User: The target is a DUF6894 domain-containing protein from Sphingomonadaceae.

Target sequence: MTRYHLNLFNDTDILDEEGQDFPNIAAAVAEAVRSARDIIAEHVLTGRTIHLQHRMEVTDPEGRLLSTVRFGDVVRFEQ

Starting minibinder: MRLTKKEKVELMKEIVEEAEKDGSVSEEDLEELKELLELAEELMRKGRHRRIYLIFDMFDSLINRVFN

Computed backbone of the complex, before any changes:
């Protein structure tokens, strides 16, 4: 188990001060993807703008950036 | 603006208190804001922070609809 911090960045940044324990970075990234998709799905259901440039950042306890999960990268659209 | 999850919940509480005091929102909208605040408080209290970002987004969306 390793501690990771999942921060939300939009017009108002929300920092995960406590963090959460995950077995590895891939598990932490999967949680960040789920969080982004939760928000996107709610915006679809309510007919609101989906902000593809919003992101989650996954850091270690020292604040080092390990991964970025952009909202535009967690959904796919077909032309 | 940069907030911790705890600071965001405190801000939500202040917003609900002001809206209730000055009567600036409908009773239906106030009830919905209070329900979202209660969910956020419960998630923080129980240490179940998995879905708190969705609750924050739903609260902010309602505030934007009501005041814009």

Advisor: All structures and changes in binding described here are predicted, not measured.

User: The first step swaps a residue in the binder's third helix. Is Asp57Trp predicted to bind the target more strongly?

Advisor: No, it is predicted to bind far more weakly. Asp57 rests against the target's Ile39 and His43 and hydrogen-bonds to His43. Tryptophan keeps these contacts and also reaches Glu42 and Arg48, while the binder's Ser61 stops packing against Arg48. A small, negative side chain probably suits this spot near an arginine better than a bulky ring. The starting design stays.

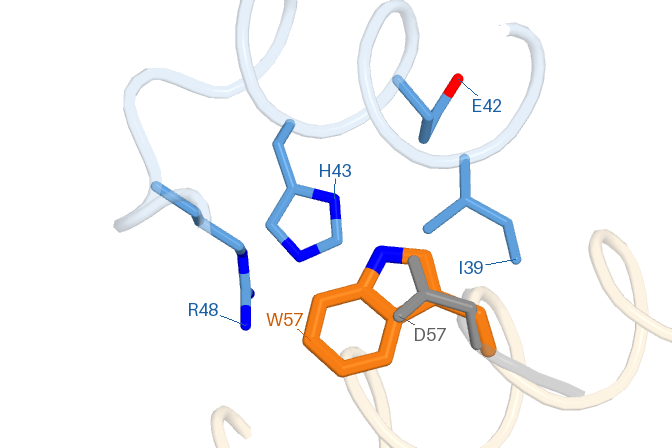
Asp57Trp, with the old side chain in gray, the new one in orange, and the target's Ile39, Glu42, His43 and Arg48 in blue. Only one of the repeated predictions is pictured each time, with dashes for its possible hydrogen bonds; the text follows the consensus of the predictions, so the two can differ.

User: Does the neighboring swap, Phe56Lys, hold on to the target more tightly?

Advisor: Seemingly not; its predicted grip loosens greatly. Phe56 lies against the target's Ile14, whereas lysine only grazes Thr12. The binder's Arg2 and Lys8 find new contacts, but Met1 and Leu3 lose their backbone hydrogen bonds to the target's Asp13. The likely cost is trading a hydrophobic partner for Ile14 for a charged one, so the swap is dropped.

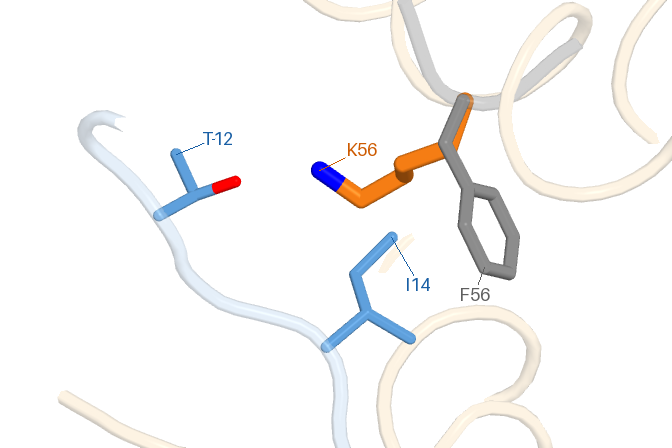
Phe56Lys beside the target's Thr12 and Ile14.

User: Evaluate Met1Arg, at the binder's N-terminus: better binder, worse binder, or equivalent?

Advisor: Equivalent, by prediction. Met1 packs against the target's Thr12 and makes a backbone hydrogen bond with Asp13. Arginine merely brushes both, which suggests that these terminal contacts contribute little. The starting design remains the best so far.

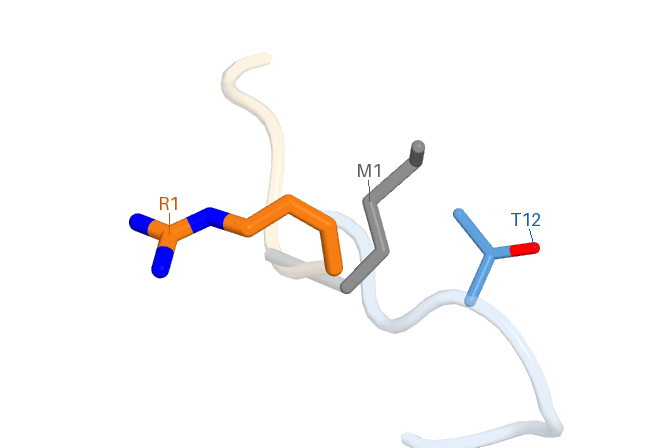
Met1Arg near the target's Thr12.

User: Categorize Met1Ser: affinity-enhancing, affinity-reducing, or affinity-neutral.

Advisor: Affinity-neutral in the predictions, and it is not kept. Serine makes only glancing contact with the target's Thr12 and lacks the bond to Asp13. Since a long charged residue and a small polar one both do about as well as methionine, this position looks tolerant.

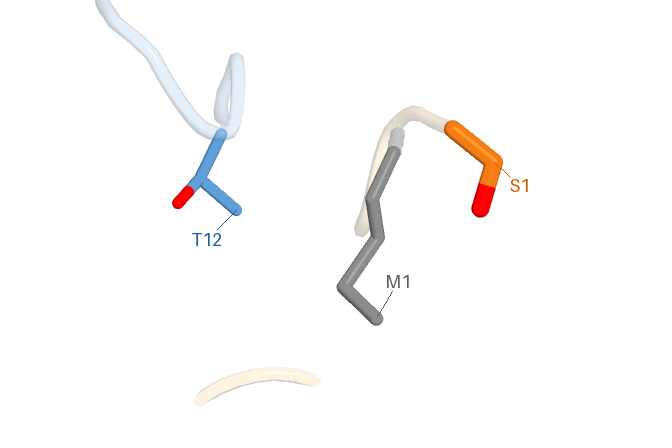
Met1Ser near the target's Thr12.

User: Is Lys5Ile in the first helix, together with Tyr53Asp in the third, predicted to bind more strongly?

Advisor: No, the pair is predicted to bind far more weakly, and no reliable bound arrangement emerges. In the starting design, Lys5 forms a salt bridge with the target's Asp16 and a backbone hydrogen bond with Leu15. Tyr53 nestles among the target's Leu8, Ile14 and Met56 and hydrogen-bonds to the backbone of Leu6. Isoleucine cannot make the salt bridge, and aspartate would bring a charge to a hydrophobic patch. Either could be responsible, and neither is kept.

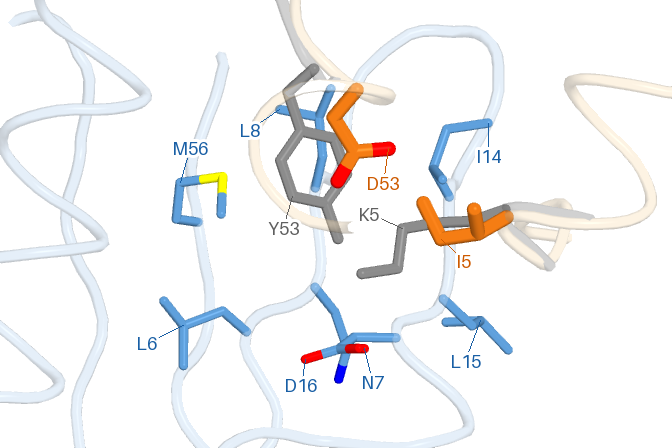
Lys5Ile and Tyr53Asp laid onto the earlier design's pose, with target residues including Leu6, Leu8, Ile14, Asp16 and Met56.

User: Does a variant with Arg50Tyr and Tyr53Trp hold on more tightly?

Advisor: Seemingly not; the modelled grip loosens. Arg50, in the loop before the third helix, touches the target's Glu31 and sits near the like-charged Arg34. Tyrosine packs against Arg34 instead. Trp53 still covers the hydrophobic patch and adds packing with the target's Leu6 and Asp16, but the hydrogen bond to Leu6 is gone, as are the contacts of the binder's Met1. That bond to Leu6 may matter, though the two swaps cannot be separated. Both are dropped.

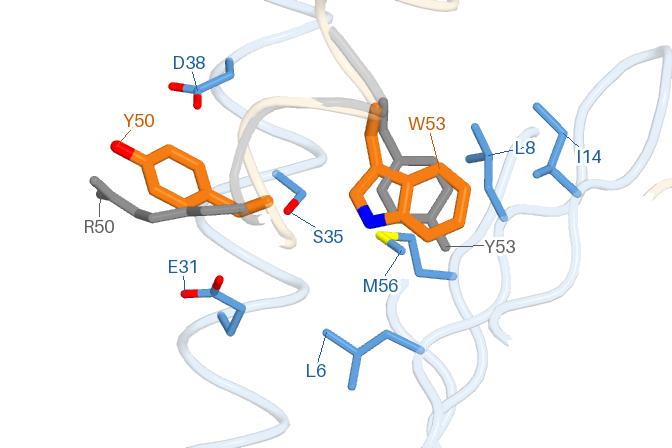
Arg50Tyr and Tyr53Trp with target residues including Leu6, Leu8, Ile14, Glu31 and Met56.

User: Evaluate Tyr53Lys with Ser61Thr: better, worse, or equivalent?

Advisor: A far worse binder by prediction, with no dependable placement on the target. Lysine removes the ring that lay against the target's Leu8, Ile14 and Met56. Threonine adds a methyl group where Ser61 packed against and hydrogen-bonded to the target's Arg48. Losing the ring is the more drastic chemical change, but this step does not isolate it. The starting design stays.

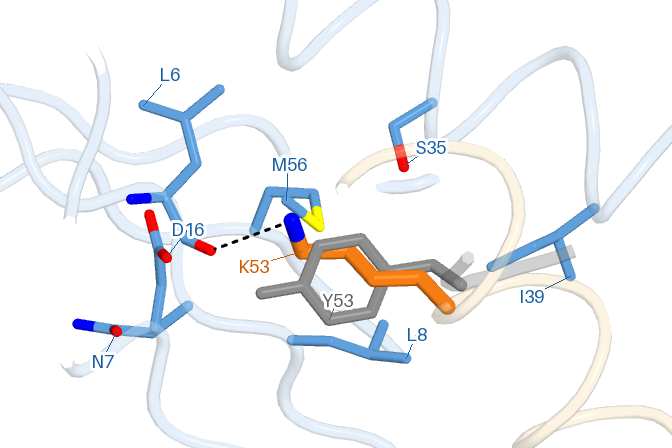
Tyr53Lys with target residues including Leu6, Leu8, Ile39 and Met56.

User: How would you categorize Leu43Ser, in the binder's second helix?

Advisor: It is predicted to be affinity-enhancing, and it becomes the best design so far. Neither leucine nor serine makes steady contact with the target here. Elsewhere, the binder's Arg50 and Arg65 are no longer close to the target's Arg34 and Arg48, respectively, and Asp57 stops packing against His43. Less repulsion between positive charges might help, but the effect is indirect and its cause uncertain.

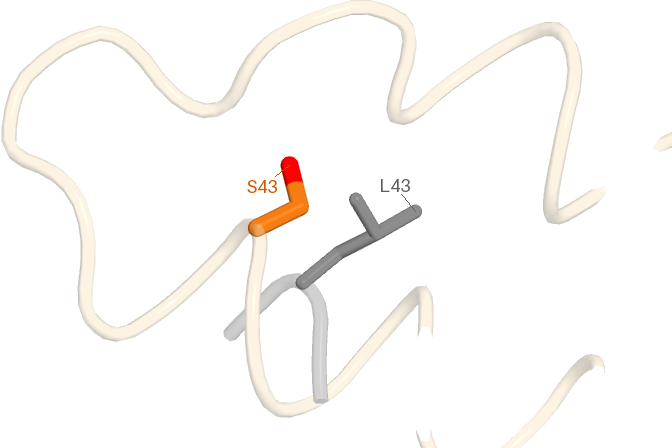
Leu43Ser, with no target residue close enough to be drawn.

User: On that design, are Lys6Arg and Lys8Arg together predicted to bind more strongly?

Advisor: No, predicted binding is comparable. In the first helix, Lys6 hardly reaches the target's Glu18, while Arg6 packs against it and forms a salt bridge. Lys8 rests on the target's Ile14, but Arg8 only skims Ile14 and Thr12. The binder's Met1 and Leu3 also lose contacts, and Arg50 is near the target's Arg34 again. Gains and losses may cancel, and the pair is not carried forward.

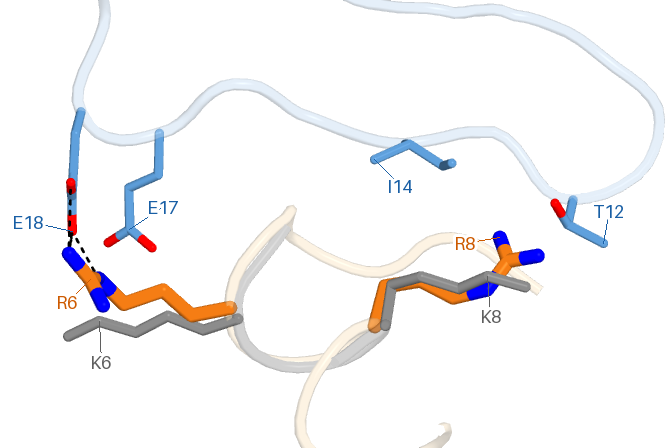
Lys6Arg and Lys8Arg with the target's Thr12, Ile14, Glu17 and Glu18.

User: Does the variant with Lys5Glu and Arg51Asn hold on more tightly?

Advisor: Seemingly not; its predicted grip is much looser, and the bound position becomes uncertain. The binder's Lys5 pairs with the target's Asp16, and its loop residue Arg51 with Asp38. Glutamate would face Asp16 with a like charge, and neutral asparagine cannot form a salt bridge. The acidic surface seems to favor positive partners, though each swap's share is unknown. Both are discarded.

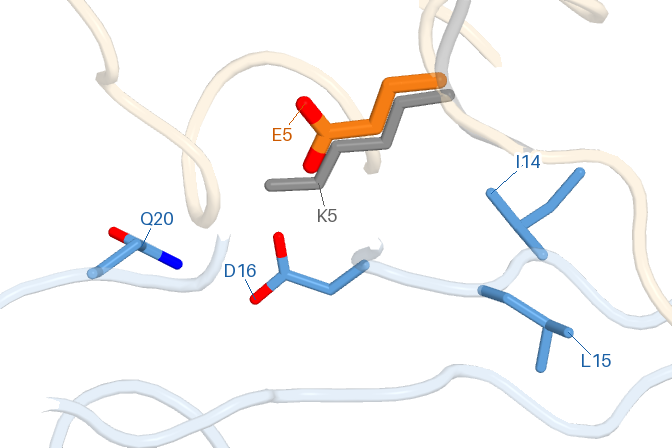
Lys5Glu laid onto the earlier design's pose, with the target's Ile14, Leu15, Asp16 and Gln20.

User: Evaluate Arg2His with Leu54Tyr: better, worse, or equivalent?

Advisor: A worse binder, according to the predictions. Arg2, in the N-terminal loop, lies against the target's Asp13 and Leu15 and forms a salt bridge with Asp13. The shorter, mostly neutral histidine still touches Asp13 and hydrogen-bonds to it, but loses the bridge and Leu15. In the third helix, Tyr54 meets the target's Asp38 and Glu42 just as leucine does. The lost bridge is a plausible cost, but the larger ring could be one too. Neither swap is kept.

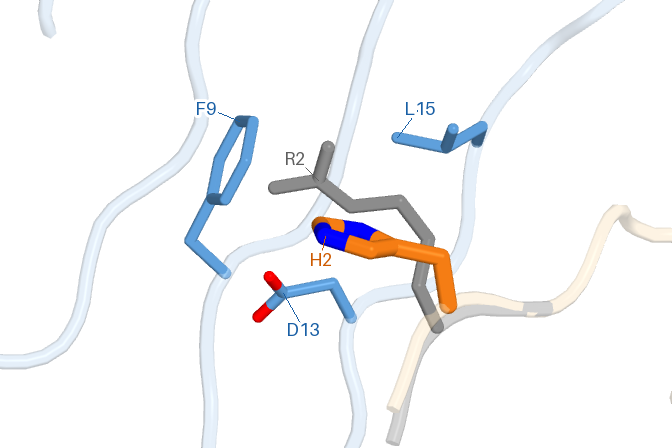
Arg2His with the target's Phe9, Asp13 and Leu15.

User: Categorize Lys5Arg with Ser61Gly: affinity-enhancing, affinity-reducing, or affinity-neutral.

Advisor: Affinity-enhancing by prediction, so both swaps join Leu43Ser in the best design so far. Arg5 preserves lysine's packing and salt bridge with the target's Asp16, and the backbone bond with Leu15. Gly61 has little contact with the target's Arg48, which serine packed against. The binder's Arg2 gains a backbone hydrogen bond with the target's Thr12, and Tyr53 gains a hydrogen bond to the backbone of Ile14, while Met1 loses its bond to Asp13. The binder may sit more snugly along this target loop, but neither swap can take the credit alone.

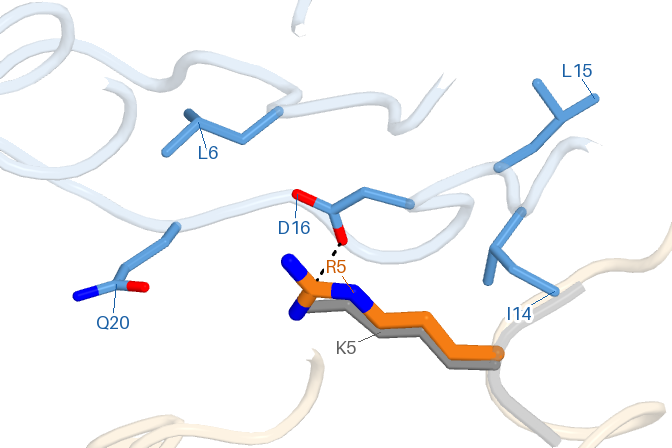
Lys5Arg with the target's Leu6, Ile14, Leu15, Asp16 and Gln20.

User: Is Leu54Phe predicted to bind more strongly than that design?

Advisor: No, it is predicted to bind more weakly, so leucine stays. Both side chains pack against Asp38 and Glu42 on the target's helix, so the contacts do not explain the drop. A rigid ring may fit less comfortably there, which would also be consistent with the earlier variant containing Tyr54.

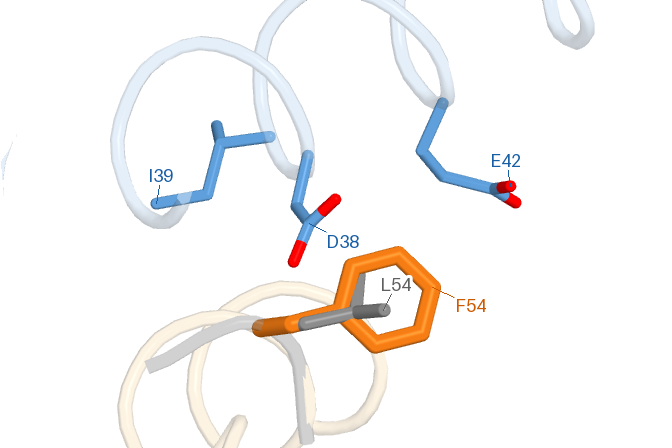
Leu54Phe with the target's Asp38, Ile39 and Glu42.

User: Does Thr4Ile, in the N-terminal loop, hold on more tightly?

Advisor: Seemingly not; its predicted grip stays similar. Both branched side chains rest against the target's Glu17, although the binder's Leu3 loses its contact with Ile14. Threonine's hydroxyl appears dispensable, but isoleucine offers no advantage and is not adopted.

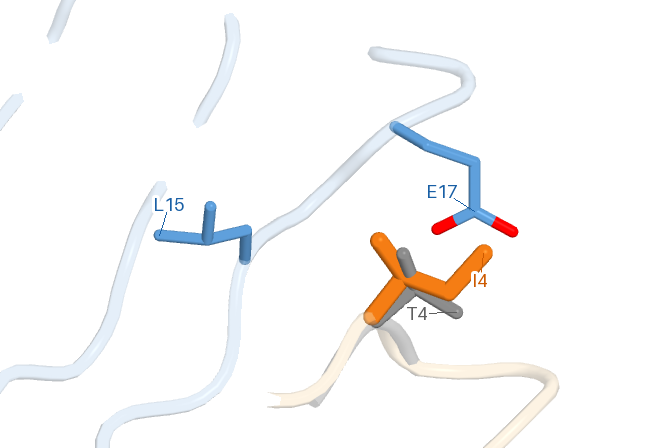
Thr4Ile with the target's Leu15 and Glu17.

User: Evaluate Leu3Lys combined with Thr4Ile: better, worse, or equivalent?

Advisor: A far worse binder in the predictions, with no trustworthy bound structure. Leu3 packs against the target's Thr12 and Ile14, and its backbone hydrogen-bonds with Asp13 and Leu15. Since Thr4Ile alone changes little, Leu3Lys is the likely cause. A charged side chain probably fails to seat this stretch of backbone against the target. The pair is dropped.

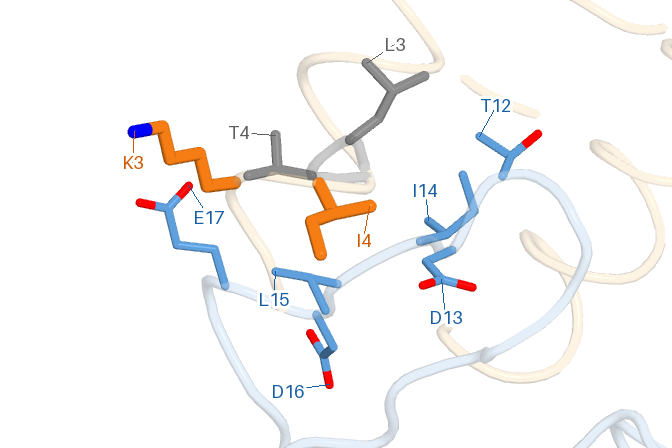
Leu3Lys and Thr4Ile laid onto the earlier design's pose, beside the target's Thr12 through Glu17.

User: How would you categorize Glu35Ser, in the binder's second helix?

Advisor: It is predicted to be affinity-neutral. Neither side chain has lasting contact with the target, so removing this charge seems to matter little. The best design so far is unchanged.

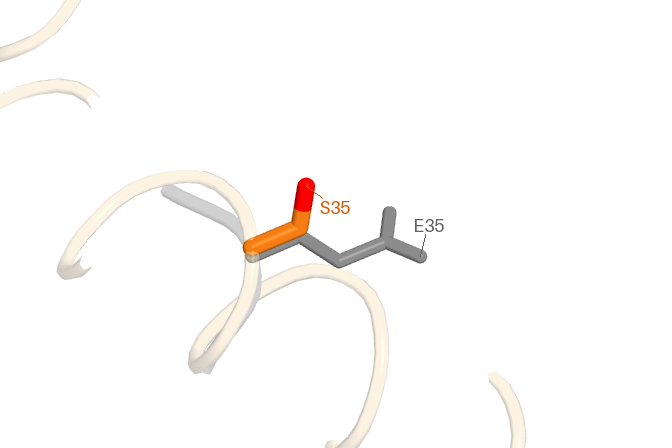
Glu35Ser, with no target residue near enough to be drawn.

User: Which design is best overall, and what does this target want from a binder?

Advisor: The best carries Lys5Arg, Leu43Ser and Ser61Gly. It is predicted to bind far better than the starting design, and its interface is modelled with confidence.

Final sequence: MRLTRKEKVELMKEIVEEAEKDGSVSEEDLEELKELLELAEESMRKGRHRRIYLIFDMFDGLINRVFN

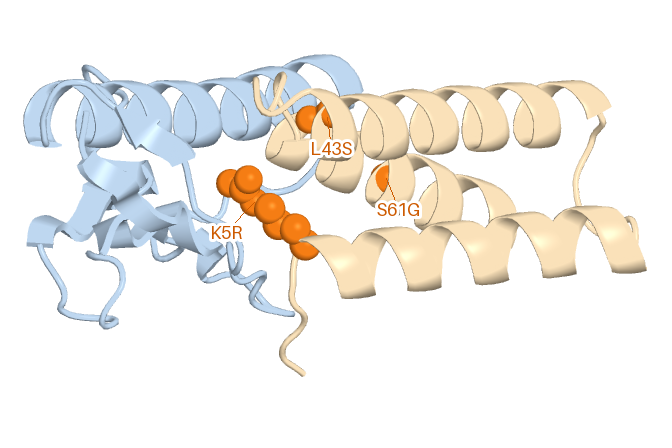
The final complex, with the target in pale blue, the binder in pale orange, and the side chains that differ from the start as orange spheres.

The predictions favor a binder whose N-terminal residues form backbone hydrogen bonds along the target's loop from Thr12 to Leu15, with hydrophobic Leu3 and Phe56 against the target's Ile14. They favor tyrosine at binder position 53, whose ring covers the target's Leu8, Ile14 and Met56 while it hydrogen-bonds to the target's backbone. Around this core, the binder's Arg2, Arg5 and Arg51 pair with the target's Asp13, Asp16 and Asp38. The evidence for tyrosine and these charges comes from paired swaps.

Along the target's helix, the predictions prefer leucine at binder position 54 and a small acid at 57, where aspartate hydrogen-bonds to the target's His43 and, in the final design, forms a salt bridge with Arg48. Serine at 43 helps indirectly, and glycine at 61 is favored in combination with Arg5. Positions 1, 4 and 35 tolerate the swaps tried. The changes to avoid, by prediction, are charged residues at 3, 53 or 56, loss of the positive charges facing the target's aspartates, and bulky rings at 54 or 57.